# Side-chain swaps in an antibody Fv against Trichuris acyl carrier protein

The target is acyl carrier protein from Trichuris: MPKAGRVFFGHKPPYTMKTVRDRVLLVLQLYDKINPDKLTLSSHFTNDLGLDSLDQVEVIMAMEEEFGFEIPPADGELLMTPGDIVKYVCRKEDVYE

The starting Fv, with VH and VL each numbered sequentially: VH: QVQLVQSGAEVRKPGASTKVSCKASGYTFRNEAIHWVRQAPGQGLEWMGIIVPYWGVTTYAQKLQGRVTMTRDTSTSTVYMELSSLRSEDTAVYYCARGPIRPRDDGRGLDYWGQGTLVTVSS VL: QSVLTQPSSVSGTPGQRVTISCSGSSSDLEKYYWNWYQQLPGTAPKLLIYGNNKRPSGVPDRFSGSKSGTSASLAISGLQSEDEADYYCAASSPILSDVVFGGGTKLTVL

Predicted starting complex, target first:
Amino acid sequence: MPKAGRVFFGHKPPYTMKTVRDRVLLVLQLYDKINPDKLTLSSHFTNDLGLDSLDQVEVIMAMEEEFGFEIPPADGELLMTPGDIVKYVCRKEDVYE
Amino acid sequence: QVQLVQSGAEVRKPGASTKVSCKASGYTFRNEAIHWVRQAPGQGLEWMGIIVPYWGVTTYAQKLQGRVTMTRDTSTSTVYMELSSLRSEDTAVYYCARGPIRPRDDGRGLDYWGQGTLVTVSS
Amino acid sequence: QSVLTQPSSVSGTPGQRVTISCSGSSSDLEKYYWNWYQQLPGTAPKLLIYGNNKRPSGVPDRFSGSKSGTSASLAISGLQSEDEADYYCAASSPILSDVVFGGGTKLTVL
Repeated sequence: MPKAGRVFFGHKPPYTMKTVRDRVLLVLQLYDKINPDKLTLSSHFTNDLGLDSLDQVEVIMAMEEEFGFEIPPADGELLMTPGDIVKYVCRKEDVYE
Repeated sequence: QVQLVQSGAEVRKPGASTKVSCKASGYTFRNEAIHWVRQAPGQGLEWMGIIVPYWGVTTYAQKLQGRVTMTRDTSTSTVYMELSSLRSEDTAVYYCARGPIRPRDDGRGLDYWGQGTLVTVSS
Repeated sequence: QSVLTQPSSVSGTPGQRVTISCSGSSSDLEKYYWNWYQQLPGTAPKLLIYGNNKRPSGVPDRFSGSKSGTSASLAISGLQSEDEADYYCAASSPILSDVVFGGGTKLTVL
């Protein structure tokens, strides 16, 4: 039987907190304005990573593409650290571990 | 078929404001930016700024900072450019144009343009 | 932000190849993308070349773009009377939103 009660063929693997975190950090490491040495889950996009408002929009759009769902502007305004994004994605994908 | 349709010509006095609209259709409004470019009579093109309509985020040319405001109404797929404290040198055709937030890996340009809106500033 | 310099005018005869140059002085331009716009009299600009040398759908292959360092060039082969227009180069950083336009070149077809 499929482990998650779903048929695995043709579907994405289930997320875990670790896989969400790893993918968020990978997407951010590929953003050319981000210094990887300063990147942590608590790094503030503006204050610590030096991103302006257009950079933050691009980061949010990259996360939408990575995870396959849309983030409303009202929600996106509140995502100021990589940790905020991880929590948001985990909530959306019903990931609790 | 992508279309950008702008509001009609305006005549304004010095010191007034003008607000030009640009209604977008034929594409997904969410992932594209709208740039504003103006052209004074007999002159070249001057970039004014950008709005990302879905997010409501803007950046303006430094020389216009403080006088220009770009807004949007997502329910009508319309963006607006407002220029205040008008002077005679603001007389120009104002264009909206679809383009990227940033060119990134493909170097996209401004691929669809509105028809232009003449704003005349005269005493 | 850089000033982009184009010749004020260029002319040619039907069938000829003409080239319009565009250059800037800032070393930052080495990493920029170049676009070219055609503006027919009384109309909005039209994207002719993007990404230094790519053509949008519907632009004939007799239009070509190239980049060298902080300079760009638009070449028009097989010149036709309908090519008479103003041509603008533009440069933009891959990581910024602003667009720097050249002053424009009037192409006259003799």

All structures and effects on binding described here come from computational prediction, and none from laboratory measurement.

## VH R102T

VH Arg102, in CDR-H3, forms salt bridges with the target's Asp52, Asp55 and Glu58, rests against Leu54 and Glu58, and lies near the like-charged Lys33. With threonine here, the mutant is predicted to bind far worse than the starting design.

No reliable binding arrangement emerges. A short, neutral side chain probably cannot reach or satisfy that acidic cluster.

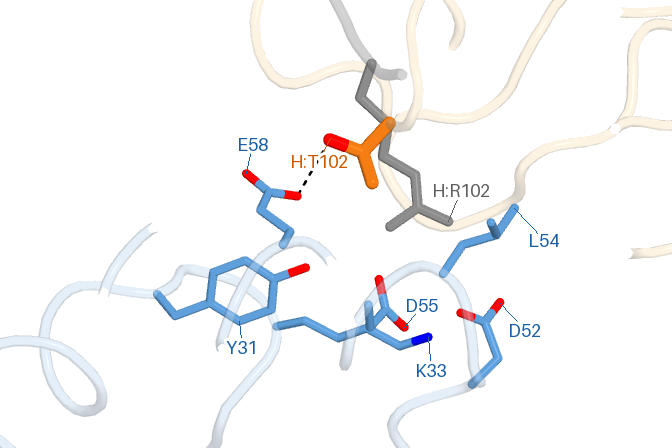
VH R102T, with the old side chain in gray, the new one in orange, and target residues including Asp52, Asp55 and Glu58 in blue. In every panel, a dashed line is a polar contact in that particular model; only those that persist from model to model count as bonds in the text.

## VH Y54F

VH Tyr54, in CDR-H2, leans on target Pro73, and phenylalanine removes only its hydroxyl. Predicted affinity after Y54F stands below that of the running best, still the starting design.

The mutant cannot be placed on the target with confidence. The ring survives the swap, so the Pro73 contact does not explain the loss.

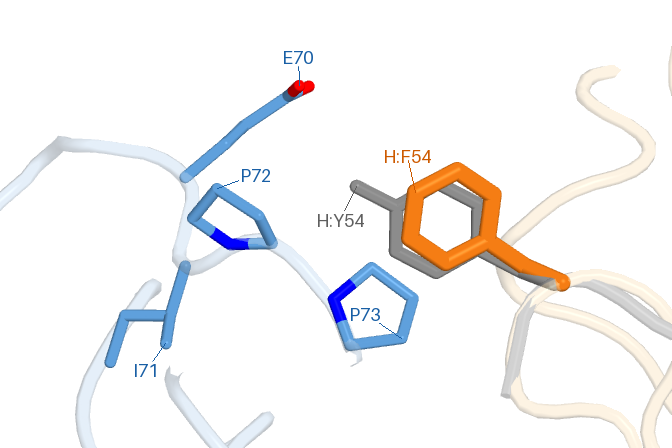
VH Y54F beside target Glu70, Ile71, Pro72 and Pro73.

## VH R102T + P103A

Threonine again replaces VH Arg102 at the acidic cluster, while VH Pro103, which has no lasting target contact, becomes alanine. The sequence containing both swaps is modelled as binding far more loosely than the running best.

Its position on the target is uncertain. Removing proline can free a backbone, but any such freedom apparently fails to compensate for threonine at 102.

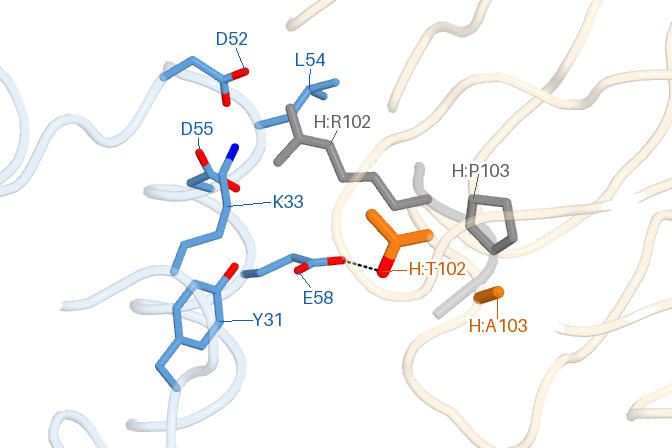
VH R102T + P103A with target Asp52, Leu54, Asp55 and Glu58.

## VH R104N

VH Arg104, also in CDR-H3, lies against target Tyr31, hydrogen-bonds to it, and forms salt bridges with Asp32 and Glu58. Summary for R104N: a large predicted setback.

The prediction settles on no trustworthy complex. Asparagine can hydrogen-bond, but likely lacks the length and charge to link two carboxylates.

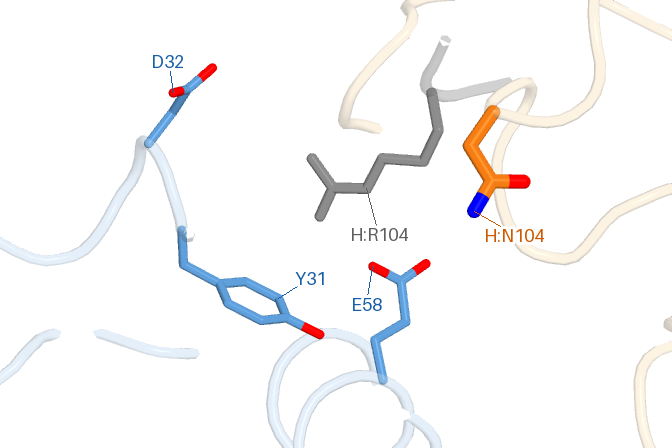
VH R104N with target Tyr31, Asp32 and Glu58.

## VH R102F

Phenylalanine takes the place of VH Arg102, the partner of target Asp52, Asp55 and Glu58. The mutant's computed affinity for the target decreases sharply.

There is no dependable structure to inspect. The ring supplies bulk, but presumably leaves the acidic groups without a polar partner.

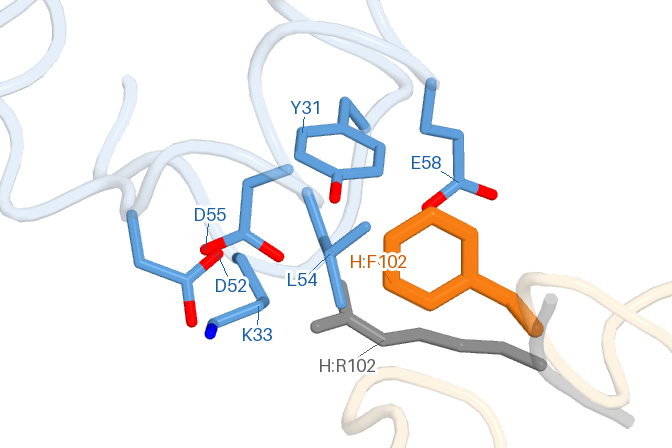
VH R102F with target Asp52, Leu54, Asp55 and Glu58.

## VH R104L

This swap puts leucine where VH Arg104 meets target Tyr31, Asp32 and Glu58. So here's the deal with R104L: it is predicted to bind much worse, and the starting design remains the running best.

Again the binding geometry is unresolved. Polar and hydrophobic replacements both fare badly, which suggests that arginine's charge and reach matter here.

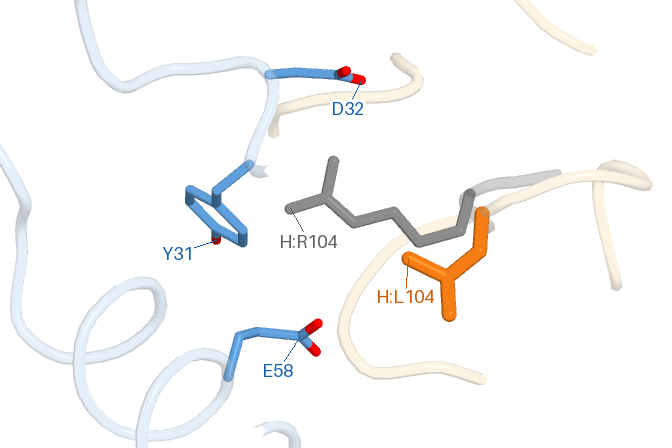
VH R104L with target Tyr31, Asp32 and Glu58.

## VL I95L + L96S

In CDR-L3, VL Ile95 sits against target Lys33, while VL Leu96 makes no consistent contact. Predicted affinity after I95L + L96S stands above that of the running best, so both swaps carry forward.

VL Leu95 only grazes target Asp32 and Lys33, and VL Ser96 finds no regular partner. Elsewhere, VH Ile50 now meets target Leu54. The Fv may sit a little differently, though neither swap can be credited alone.

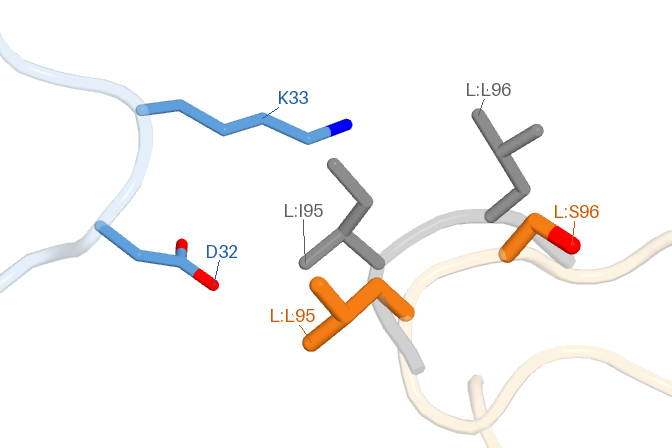
VL I95L + L96S with target Asp32 and Lys33.

## VH R30T

VH Arg30, in CDR-H1, forms salt bridges with target Glu64 and Glu70 and lies along the latter. The sequence containing R30T is expected to bind more loosely than the running best.

VH Thr30 keeps no stable hold on the target. VH Trp55 shifts from target Met61 to Pro72 and Gly76, and VH Ile101 picks up Glu58, while VH Asn31 loses Met61 and VH Ile50 loses Leu54. The new contacts apparently cannot repay the lost salt bridges.

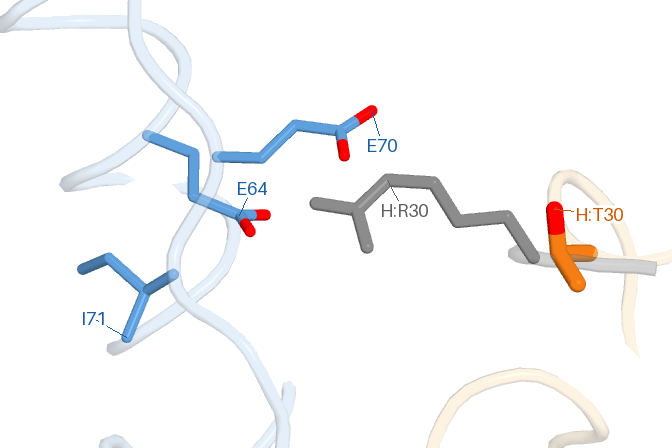
VH R30T with target Glu64, Glu70 and Ile71.

## VH R30F + R102H

Two arginines change together: VH Arg30, paired with target Glu64 and Glu70, and VH Arg102, paired with Asp52, Asp55 and Glu58. Summary for R30F + R102H: a major setback in predicted binding.

No convincing complex is found. Phenylalanine is uncharged and histidine mostly so at neutral pH, so both acidic patches probably lose their counter-charge.

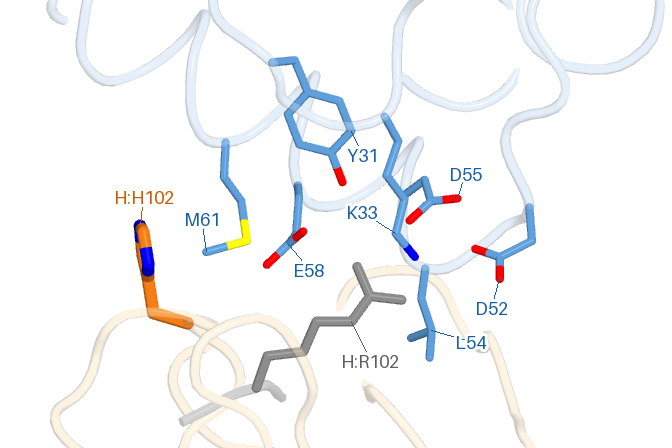
VH R102H, with the mutant laid onto the earlier design's pose, near target Asp52, Asp55 and Glu58.

## VH Y54W + R104Y

In the running best, VH Tyr54 touches target Pro73 and VH Arg104 pairs with Glu58. This double mutant's modelled affinity falls steeply.

VH Trp54 keeps the Pro73 contact, but VH Tyr104 merely brushes Glu58. VH Ile101 gains contact with Glu58, while VH Asn31, Ile50 and Trp55 part from target Met61, Leu54 and Glu64, respectively. The missing salt bridge is a plausible cause, although the larger ring at 54 may contribute.

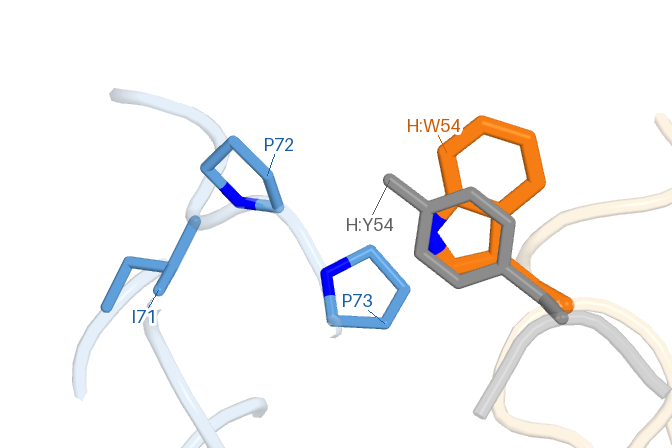
VH Y54W with target Ile71, Pro72 and Pro73.

## VH F29S

VH Phe29, in CDR-H1, has no persistent target contact, and serine makes it small and polar. So here's the deal with F29S: it is predicted to bind better, and it becomes the running best.

VH Ser29 does not engage the target either, and VH Ile101 loses its contact with target Met61. The contacts do not explain the gain; a change in the loop's shape is one possibility.

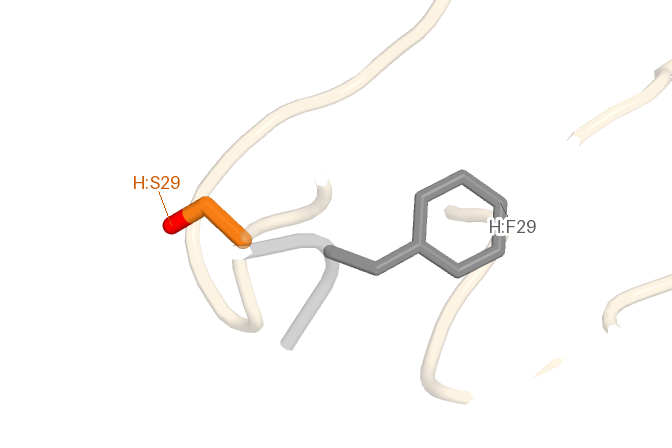
VH F29S, with no target residue close enough to be drawn.

## VH R30T in the Ser29 background

With serine now next door, VH Arg30 still bridges to target Glu64 and Glu70. Computed affinity after R30T stands below that of the running best.

VH Thr30 makes only glancing contact with target Met61. The same swap loses in two backgrounds, strengthening the inference that arginine's charge pairing is useful here.

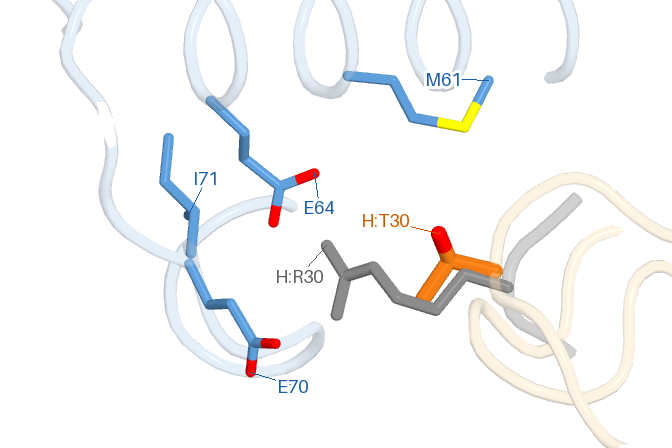
VH R30T with target Met61, Glu64, Glu70 and Ile71.

## VH R30T + R104G

This mutant replaces VH Arg30, the partner of target Glu64 and Glu70, and VH Arg104, the partner of Asp32 and Glu58. The sequence containing both swaps is predicted to bind far more loosely.

Neither new residue holds a target contact. VL Leu95 settles against target Lys33, and VH Ile50 leaves Leu54. The drop exceeds that for R30T alone, suggesting an added cost from losing the salt bridges at 104 or from glycine's flexibility.

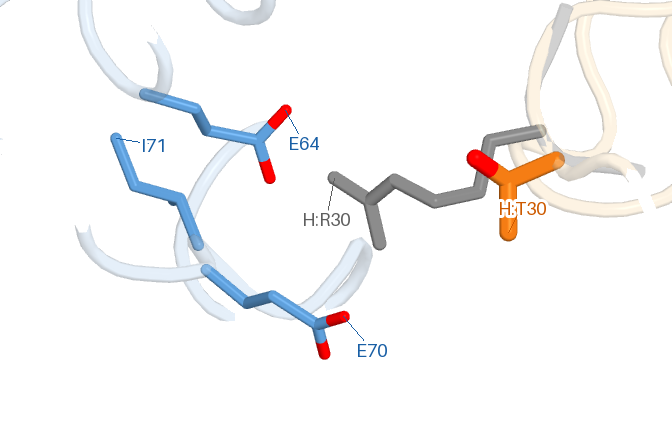
VH R30T in the double mutant, with target Glu64, Glu70 and Ile71.

## VH T59A + R104W

VH Thr59, in CDR-H2, just reaches target Leu54, while VH Arg104 pairs with Asp32 and Glu58. Summary for T59A + R104W: a predicted setback.

VH Ala59 nestles against Leu54 as VH Ile50 loses it, VH Trp104 lies against Glu58, and VL Leu95 meets Asp32. This packing may partly offset the missing salt bridges, since the loss is milder than in other mutants at 104, but the two swaps' effects cannot be separated.

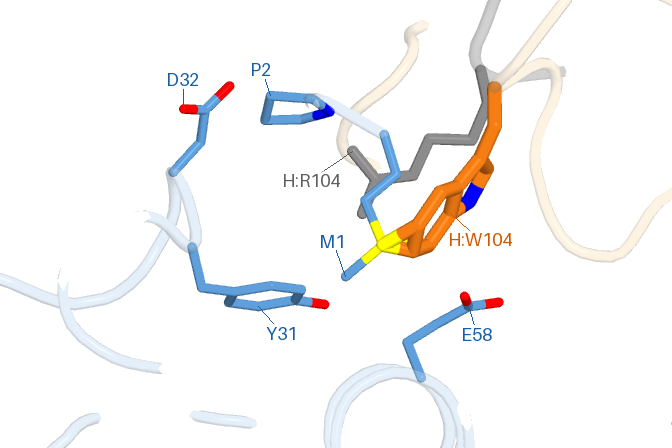
VH R104W with target residues including Tyr31, Asp32 and Glu58.

## VH R102I

Isoleucine replaces VH Arg102, which still touches target Leu54 and bridges to Asp52, Asp55 and Glu58. The mutant's predicted affinity decreases greatly.

VH Ile102 rests against Glu58 and makes no polar bonds. Hydrocarbon alone appears to be a poor match for this acidic surface.

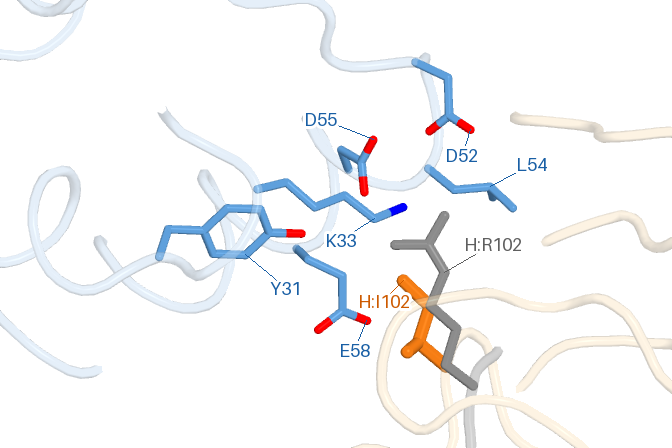
VH R102I with target Asp52, Leu54, Asp55 and Glu58.

## VH R102Y + VL L95G

VH Arg102 pairs with the target's acidic cluster but also sits near its positive Lys33, while VL Leu95 skims Asp32 and Lys33. So here's the deal with this mutant: it is predicted to bind better, and both swaps join the running best.

VH Tyr102 fits against target Leu54 and Glu58 and hydrogen-bonds to both the side chain and backbone of Asp55. The backbone of VL Gly95 hydrogen-bonds to Lys33, and VH Thr59 closes onto Leu54.

Tyrosine's hydroxyl plausibly supplies the polar partner that phenylalanine lacks, without arginine's repulsion of Lys33. Glycine may let its own backbone approach that lysine. Neither swap is tested alone, so the gain belongs to the pair.

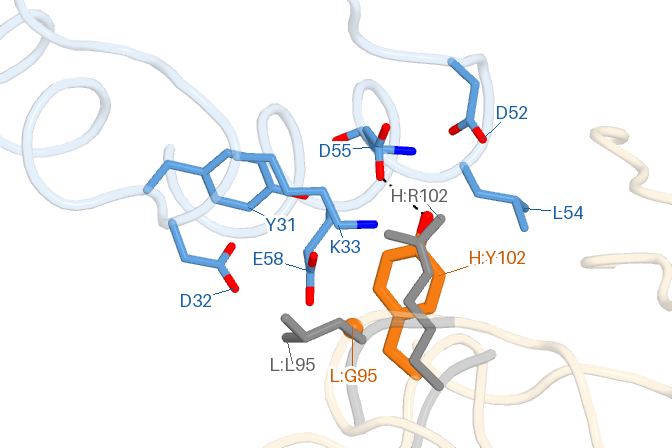
VH R102Y + VL L95G with target Asp32, Lys33, Leu54, Asp55 and Glu58.

## VH W55M

VH Trp55, in CDR-H2, spreads across target Val57, Ile60, Met61, Glu64 and Pro73. Expected affinity after W55M stands below that of the running best, and tryptophan stays.

VH Met55 reaches only Val57 and Pro73. VH Tyr54 gains a hydrogen bond to the backbone of target Ile71, and VH Ile101 regains Met61, but these apparently cannot replace a broad ring covering a mostly hydrophobic patch.

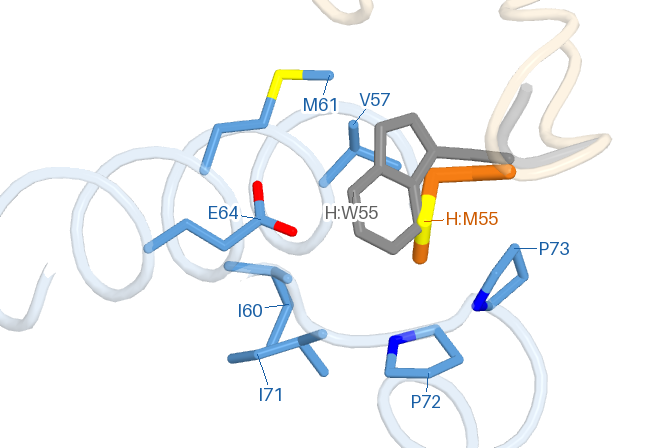
VH W55M with target Val57, Ile60, Met61, Glu64 and Pro73.

## The final design

The overall best carries VH F29S + R102Y and VL I95G + L96S relative to the start. It is predicted to bind far better than the starting design, and its interface is modelled with confidence.

Its sequence: VH: QVQLVQSGAEVRKPGASTKVSCKASGYTSRNEAIHWVRQAPGQGLEWMGIIVPYWGVTTYAQKLQGRVTMTRDTSTSTVYMELSSLRSEDTAVYYCARGPIYPRDDGRGLDYWGQGTLVTVSS VL: QSVLTQPSSVSGTPGQRVTISCSGSSSDLEKYYWNWYQQLPGTAPKLLIYGNNKRPSGVPDRFSGSKSGTSASLAISGLQSEDEADYYCAASSPGSSDVVFGGGTKLTVL

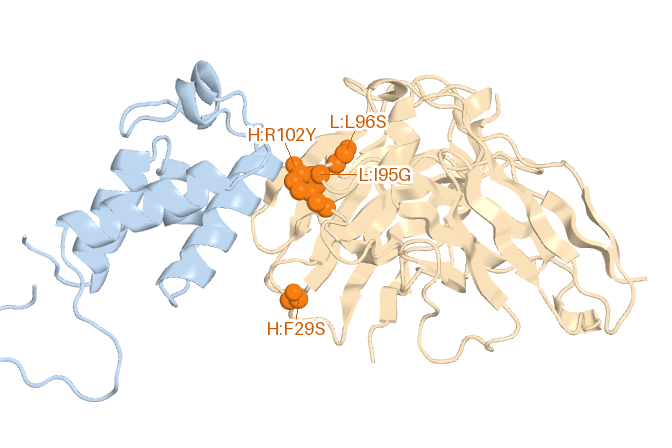
The whole final complex, with the target in pale blue, the binder in pale orange, and side chains that differ from the start as orange spheres.

## What this target wants from a binder

The predictions favor hydrophobic packing flanked by positive charge. A broad aromatic, VH Trp55, covers the target patch around Val57, Ile60 and Met61, and VH Tyr54 is preferred over phenylalanine beside target Pro73. VH Ile50, Val57, Thr59 and Ile101 gather around target Leu54.

Arginine is favored at VH 30, facing target Glu64, and at VH 104, facing Asp32 and Glu58. VH 102 seems to need reach and a polar tip: arginine serves, and tyrosine paired with glycine at VL 95 does better. Serine is favored over phenylalanine at VH 29, although it makes no direct contact.

The predictions argue against neutral replacements at VH 30 or 104, short or purely hydrophobic side chains at VH 102, and trading the ring at VH 55 for a slimmer methionine.